User: The target is the uncharacterized transcriptional regulatory protein YxjL from Bacillus subtilis.

Target sequence: MNKDKIRVALADDQPLVREGFRYVINAQTDMTVSGEAGDGHDIIALAKQTKPDVILMDVQMPRCSGIEAAKDIMSALPNTKIVILTTFDTEEYVFEGIRAGAVGYLLKDTLPEELIDAIRAAARGEAIFRTVTAAKIISETFRAKQQTHAEELAEPFTKRELEVLQQMAYGLRNEDIAEKLFVSESTVKTHVHRILQKCNAQDRTQAVVFAIRNGIVQ

Starting minibinder: MSRRERLRRFFRTTRFFFKLAAFAFAQEVRNSPGESPRELRRKLRRLARKFARAFRRHVREFLRNL

Co-folded model of the target and the binder:
């Protein structure tokens, strides 16, 4: 079975960097440099023409940043894999690279062997975020999505309904909830009825299970 | 870009290039099993000349833009 080489495009405004990459990459049996660009506009055009498997993309380039170019390329060529390779490891750049759809973010002090392995991993569709800043942002993004999901599911409930639902989850009867929240028992019954409707629950137990499982209450 | 920023970028780019160059030399050795020492030396000398030419261009462009 014949294997095609990984086609790698280089986007970096420093000709010396492109020269070094060309020699390193073209010496590998499983990859080749298919094109080069010195700015963001040129890499967008080159990518559309040549449809490389992987782009090594610098962030700071004239006229159009690598992050801006990545957004345009991902919109037009979703199968092309973009690995950002730059001197900057700021939370802003790493976050924007992830949002642009880059599969990898590496620093230019990365060992060449790790660079070569990252190209191979990117071609397979694997994520490559090998900086402390990238690891931190991925962890924080995951936690923020969990919090946002719970907040979205809680949105249909009023503040008072959430208070009642929390007491239901603690196991309090309507009489005890009324006393704790300084309302009448009939008011609590009205809130419980509304809660059951909003959870699409047939009974109190179903509503409490839904609420606890989804992080709406503790 | 300020002169200080241009200087920093020049040295970082140069450092990274020499990491790539050292790796390229090691690759040339690894990818030449069975070649005579003379043949390998010719390949390494050719590679060194190409890298020297690229680096001289890099320095010239930096100095021109000071």
């Amino acid at each position: 079975m014949n294997k095609d080489k990984i086609r790698v495009a280089l986007a970096d405004d420093q000709p010396l960097v492109r020269e070094g990459f060309r020699y390193v990459i073209n010496a590998q049996t499983d990859m080749t440099v298919s094109g080069e660009a010195g700015d963001g506009h040129d890499i967008i055009a080159l990518a559309k023409q040549t449809k490389p498997d992987v782009i090594l993309m610098d962030v700071q380039m004239p006229r159009c940043s690598g992050i801006e170019a990545a957004k345009d390329i991902m919109s037009a060529l979703p199968n092309t894999k973009i690995v950002i390779l730059t001197t900057f490891d700021t939370e802003e750049y790493v976050f924007e690279g992830i949002r642009a759809g880059a599969v990898g973010y590496l620093l230019k002090d990365t060992l060449p062997e790790e660079l070569i392995d990252a190209i191979r991993a990117a071609a397979r569709g694997e994520a490559i975020f090998r900086t402390v800043t990238a690891a931190k942002i991925i962890s924080e993004t995951f936690r923020a999505k969990q919090q946002t999901h719970a907040e979205e599911l809680a949105e249909p409930f009023t503040k008072r309904e959430l208070e009642v639902l929390q007491q239901m989850a603690y196991g309090l009867r309507n009489e005890d909830i009324a006393e704790k929240l300084f309302v009448s028992e009939s008011t609590v019954k009205t809130h419980v009825h509304r809660i059951l409707q909003k959870c699409n629950a047939q009974d109190r137990t179903q509503a409490v299970v839904f609420a606890i499982r989804n992080g709406i209450v503790q | 870009m300020s002169r200080r920023e241009r200087l920093r970028r020049f040295f970082r780019t140069t450092r990274f290039f020499f990491k790539l160059a050292a790796f390229a030399f090691a690759q040339e050795v690894r990818n030449s099993p069975g070649e005579s020492p003379r043949e390998l030396r010719r390949k390494l000398r050719r590679l060194a000349r190409k890298f020297a030419r690229a680096f001289r261009r890099h320095v010239r462009e930096f100095l021109r833009n000071l």

Expert: All structures and outcomes here are computed predictions, untested by experiment.

User: Statement: F16Q/Q27F in the binder would impair recognition of the target. True?

Expert: Not true; predicted recognition stays steady. In the binder's first helix, Q16 loses the phenylalanine's contacts with target F21 and L85 but hydrogen bonds to the backbone of target K108. F27 trades a hydrogen bond to target Q28 for packing against A27 and Q28. These exchanges may offset each other. The starting design remains the running best.

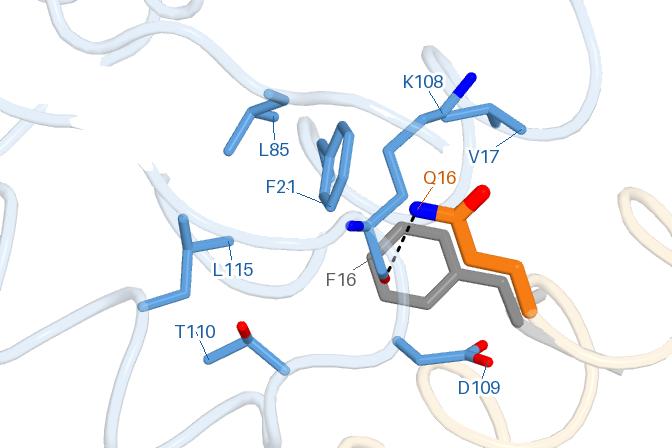
F16Q near target V17, F21, L85 and K108, with the old side chain gray, the new one orange and target residues blue. Here and below, any dashes link polar atoms that lie close in one sampled model; the discussion ignores those that don't recur across predictions.

User: Should F17L/K50R go into the affinity-maturation round?

Expert: No; the pair is predicted to undermine binding severely. Originally, binder F17 lies against target L16 and G20, while K50, in the second helix, rests on target Y23. The altered binder cannot be placed reliably, so contacts cannot tell us which change is responsible.

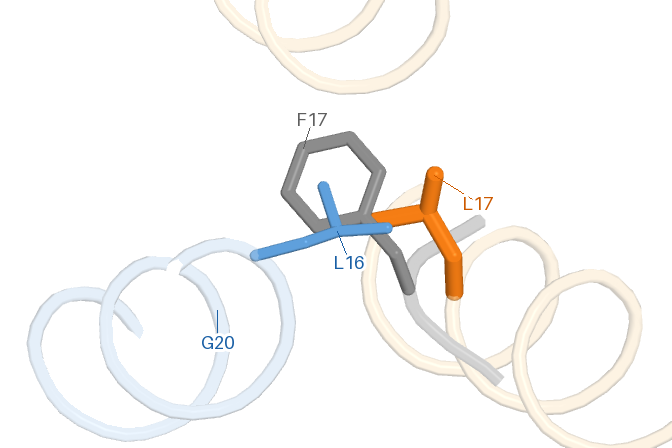
F17L beside target L16 and G20.

User: Say we engineered R9T/F17M/Q27F into the binder. Gain, loss, or no real change in binding?

Expert: A large predicted loss, with no dependable bound arrangement. Threonine cannot reproduce binder R9's salt bridges to target D13 and D58, and the F17 ring and Q27's hydrogen-bonding amide also go. Both designs that replace F17 fare badly, hinting that its ring matters, though neither isolates it.

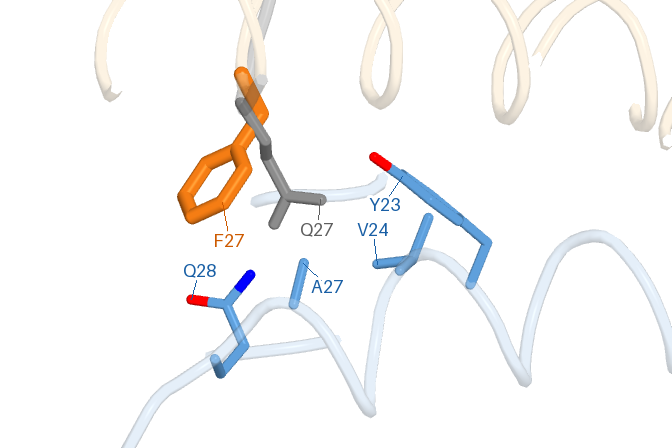
Q27F near target Y23, V24, A27 and Q28.

User: Statement: T13V/F16L/L20Y would impair recognition. True?

Expert: Not true; modelled recognition is about the same. Along the first helix, V13 adds target L16 and V17 to the existing Q14 contact, and Y20 extends to target L115. The smaller binder L16, however, gives up target L85 and K108. Packing gained may balance packing lost, and the design is not kept.

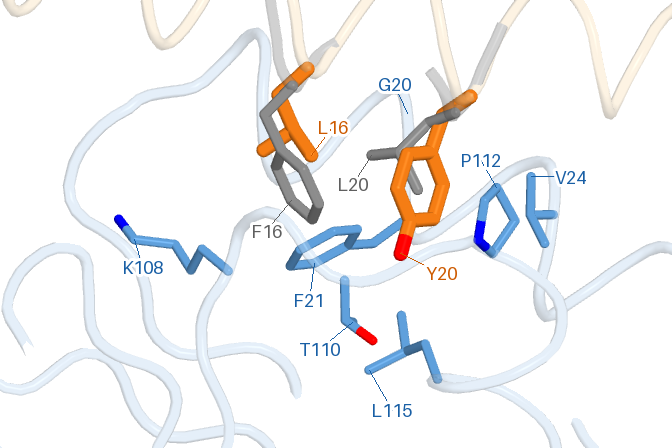
L20Y and F16L among target F21, V24, K108, P112 and L115.

User: Should F16L/A54P/F55L go into the maturation round?

Expert: Yes; it seems to boost predicted binding, and becomes the running best. Binder L16 retains target V17 and K108 but loses F21 and L85. In the second helix, P54 sits against target E19 as alanine did, and L55 only grazes target L16. Elsewhere, target Q14 gains packing from binder R9 and a hydrogen bond from T13. The changed residues' own contacts do not explain the gain. Proline can bend a helix, so a subtle repositioning is possible, but no single change can take the credit.

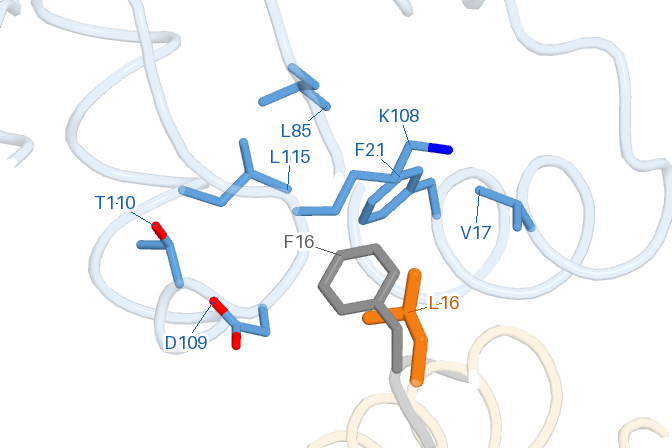
F16L near target V17, F21, L85 and K108.

User: Say we added L20Y/A24V. Gain, loss, or no real change?

Expert: A predicted gain, making this the running best. Binder Y20 keeps leucine's contacts with target G20, F21, V24 and P112, reaches L115, and hydrogen bonds to the T110 backbone. One helical turn along, the new valine touches target V24 as well as Y23. Both plausibly fill this largely nonpolar surface better. L20Y brings no net gain in its earlier combination, so the surrounding residues may matter.

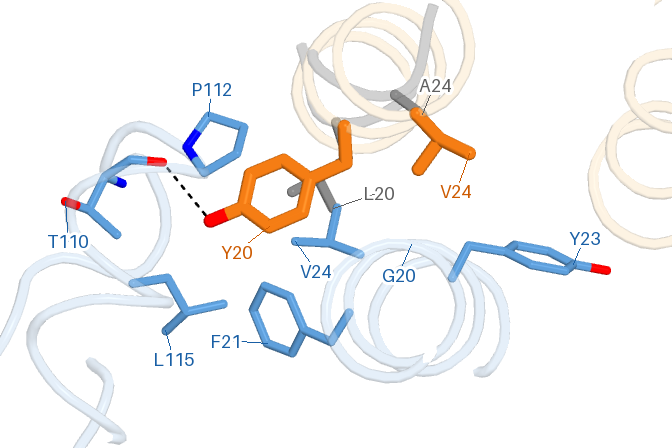
L20Y and A24V with target F21, Y23, V24, T110, P112 and L115.

User: Statement: R12E/K50P/L55F would impair recognition. True?

Expert: True, predicted recognition is greatly impaired. Binder E12 loses arginine's contact with target T87, and P50 loses both the packing and the backbone hydrogen bond to target Y23. F55, like leucine, hardly reaches target L16. Another proline so near P54 may also distort the second helix, though the effects cannot be separated here.

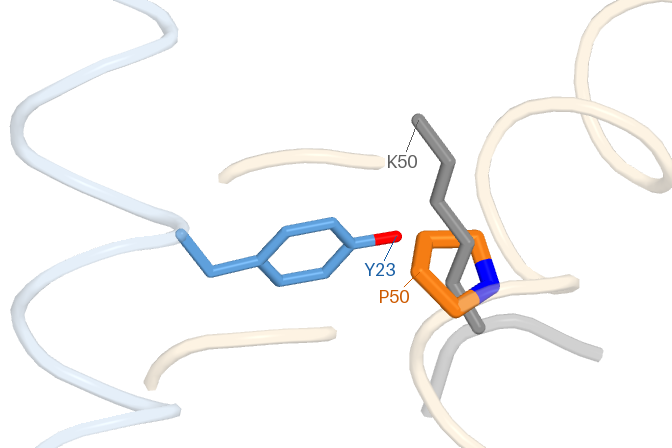
K50P beside target Y23.

User: Should R12I alone go into the maturation round?

Expert: No; it is expected to weaken binding. Binder R12 leans on target T87, whereas isoleucine finds no stable partner. Glutamate also loses this contact, suggesting that the position needs arginine's reach, and perhaps its charge.

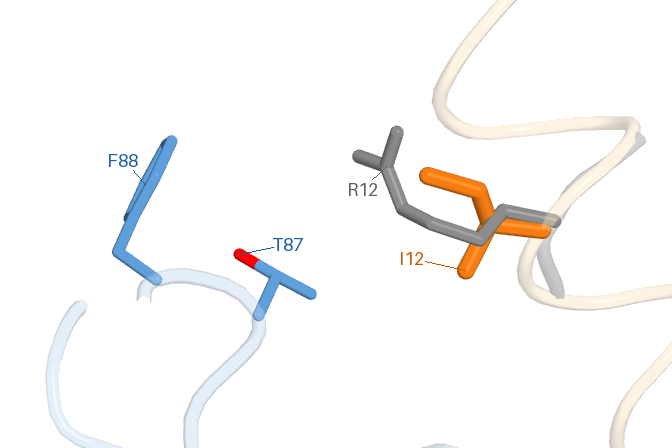
R12I near target T87 and F88.

User: Say we engineered in Y20M/H58W. Gain, loss, or no real change?

Expert: No real change in computed binding, so the running best stands. Binder M20 still covers target G20, F21 and V24, but loses P112, L115 and the hydrogen bond to T110. In the second helix, W58 meets target L16 just as histidine does. Flexible methionine may be an adequate filler, or the larger tryptophan may compensate.

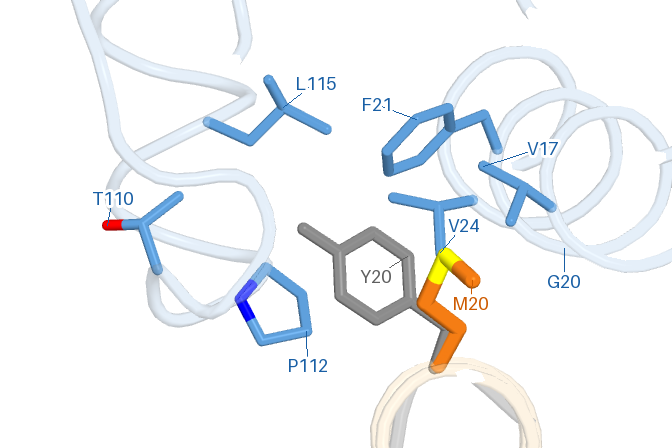
Y20M among target G20, F21, V24, T110, P112 and L115.

User: Statement: V24Y/K50V/P54W would impair recognition. True?

Expert: True, and the predicted drop is large. Binder Y24 keeps target Y23 but exchanges target V24 for A27. V50 loses the backbone hydrogen bond and nearly all contact with target Y23, while W54 spreads over target E19 and Y23. Binder F17 also loses target E19 and G20. The two bulky rings may crowd the area around target Y23, and a new salt bridge from binder R57 to target E19 does not rescue the design.

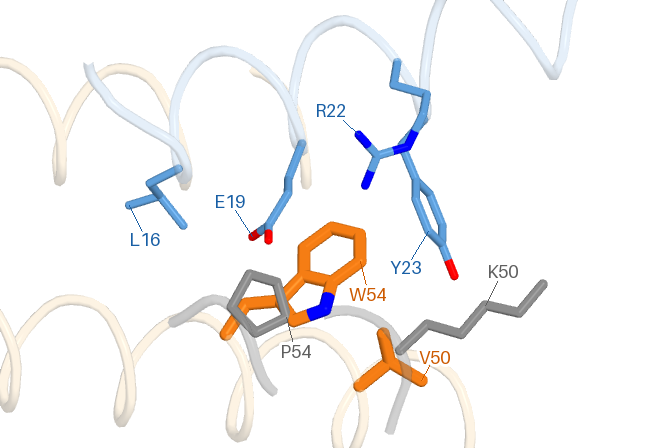
P54W and K50V near target L16, E19, R22 and Y23.

User: Should R9P/Y20T go into the maturation round?

Expert: No; modelled binding falls sharply. Binder P9 forfeits the salt bridge to target D13 and may disturb the first helix. The short T20 no longer reaches target P112, L115 or the T110 backbone, and binder K19 loses its salt bridge to target D109. Either change, or both, could account for the drop.

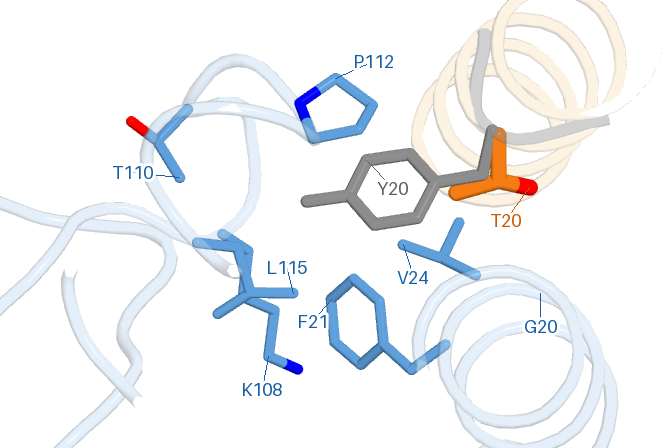
Y20T near target G20, F21, V24, T110, P112 and L115.

User: Say we put L16H into the binder. Gain, loss, or no real change?

Expert: A predicted loss. Leucine nestles against target F21 and K108. Histidine touches target V17 and F21 and hydrogen bonds to the backbones of V17 and K108, but those bonds may not repay the cost of burying a polar ring. The salt bridge from binder K19 to target D109 also disappears, as does binder K50's backbone bond to target Y23.

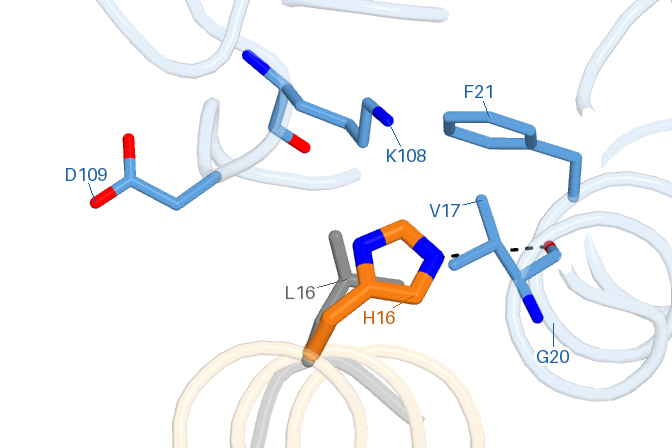
L16H among target V17, F21, K108 and D109.

User: Statement: Y20F would impair recognition. True?

Expert: True, recognition is predicted to suffer. Binder F20 retains target G20, F21, V24 and P112, but loses L115 and the hydrogen bond to the T110 backbone. Only the hydroxyl is removed, which suggests that it helps anchor an aromatic ring here.

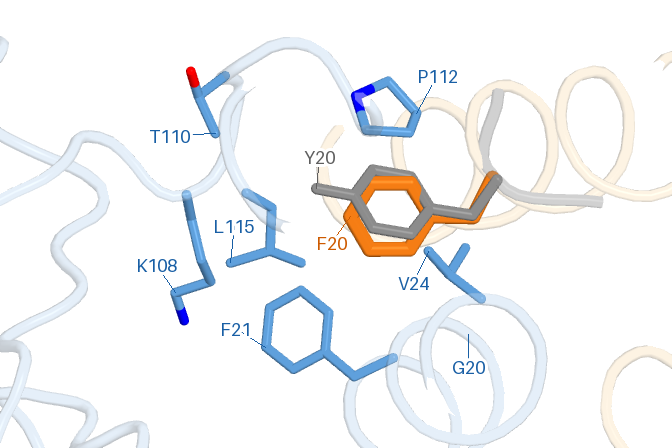
Y20F with target F21, V24, T110, P112 and L115.

User: Should K50I go into the maturation round?

Expert: Yes; it seems to boost predicted binding slightly, and becomes the running best. Like lysine, binder I50 lies against target Y23 and hydrogen bonds to it through the backbone, so the contacts do not explain the difference. Isoleucine may offer the ring a better nonpolar surface, with reach that the smaller valine lacks.

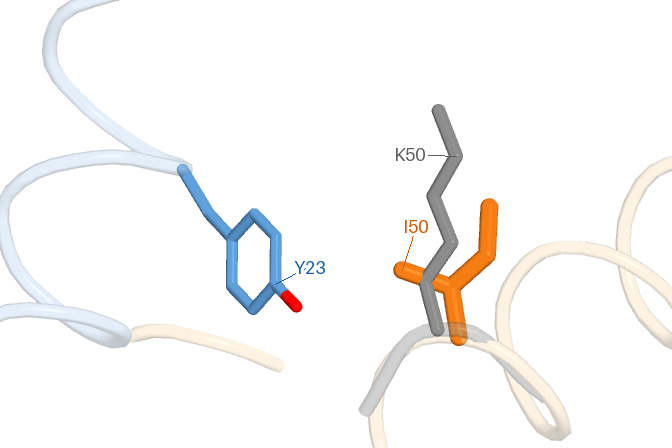
K50I beside target Y23.

User: Say we engineered in T13V/F51L. Gain, loss, or no real change?

Expert: No real change is predicted, and the pair is not carried forward. Binder V13 loses threonine's hydrogen bond to target Q14 but still fits against Q14, L16 and V17. L51 preserves phenylalanine's contact with target Y23, although binder F17 loses its own. Shape may matter more than the hydrogen bond at position 13.

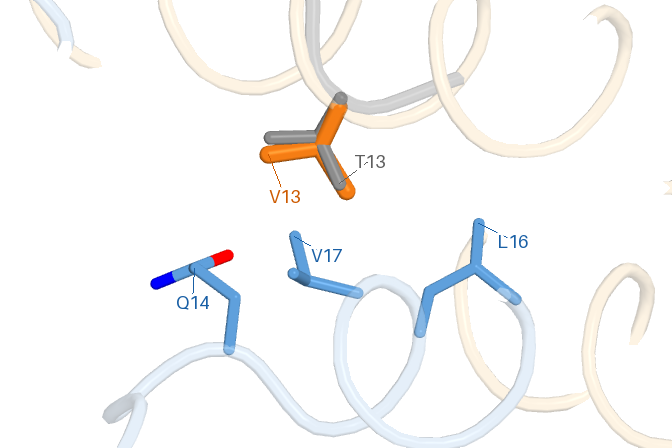
T13V near target Q14, L16 and V17.

User: Statement: R9T/L55M would impair recognition. True?

Expert: True, computed recognition is impaired. Binder T9 loses the salt bridge to target D13 and only brushes Q14, which also parts from binder T13. M55 remains as marginal to target L16 as leucine is. That makes R9T the likelier cause, though it is not tested alone.

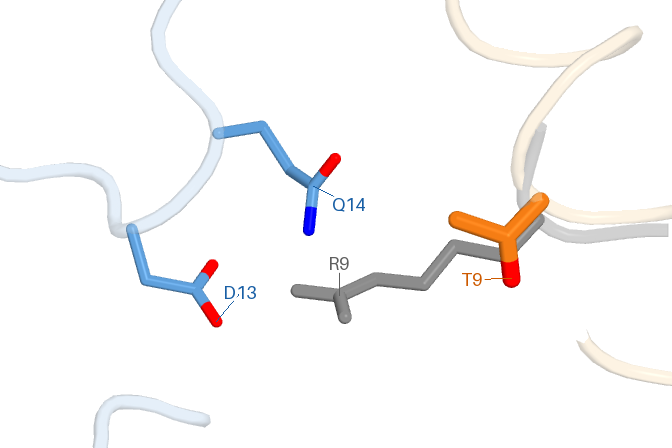
R9T beside target D13 and Q14.

User: Which design is best overall, and what does this target want from a binder?

Expert: The best carries F16L/L20Y/A24V/K50I/A54P/F55L. It is predicted to bind far better than the start, with a confidently modelled interface.

Final sequence: MSRRERLRRFFRTTRLFFKYAAFVFAQEVRNSPGESPRELRRKLRRLARIFARPLRRHVREFLRNL

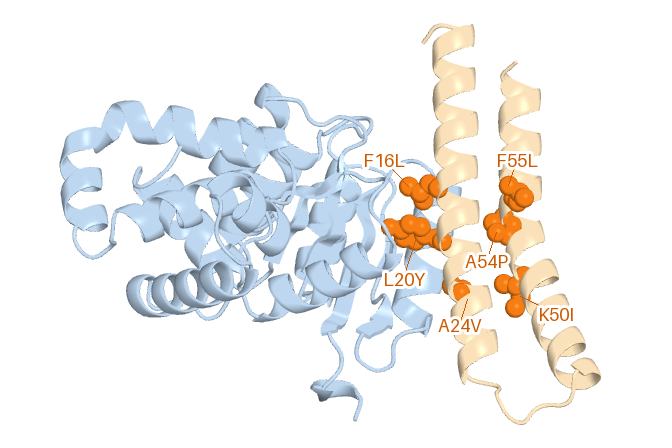
The final complex, with the target pale blue, the binder pale orange and side chains that differ from the start as orange spheres.

The predictions favor a first helix with a nonpolar face: leucine at 16 against target K108, phenylalanine at 17 across target L16, E19, G20 and Y23, and tyrosine at 20 reaching target L115 and the T110 backbone. Binder F23, never varied, covers target V24, P112, E113 and I116, next to a compact valine at binder position 24. Position 13 appears to accept threonine or valine.

Around that face, they favor long, positively charged side chains, with binder R9 at target D13, R12 at target T87, and the unvaried R15 and K19 at target D109. On the second helix, they favor nonpolar residues at 50 and 51 against target Y23.

They argue against isoleucine at binder position 12, histidine at 16 and phenylalanine at 20. With less certainty, because the changes come in combinations, they also disfavor replacing binder R9 or F17, shrinking position 20 to threonine, putting proline or valine at 50, and placing bulky rings at both 24 and 54.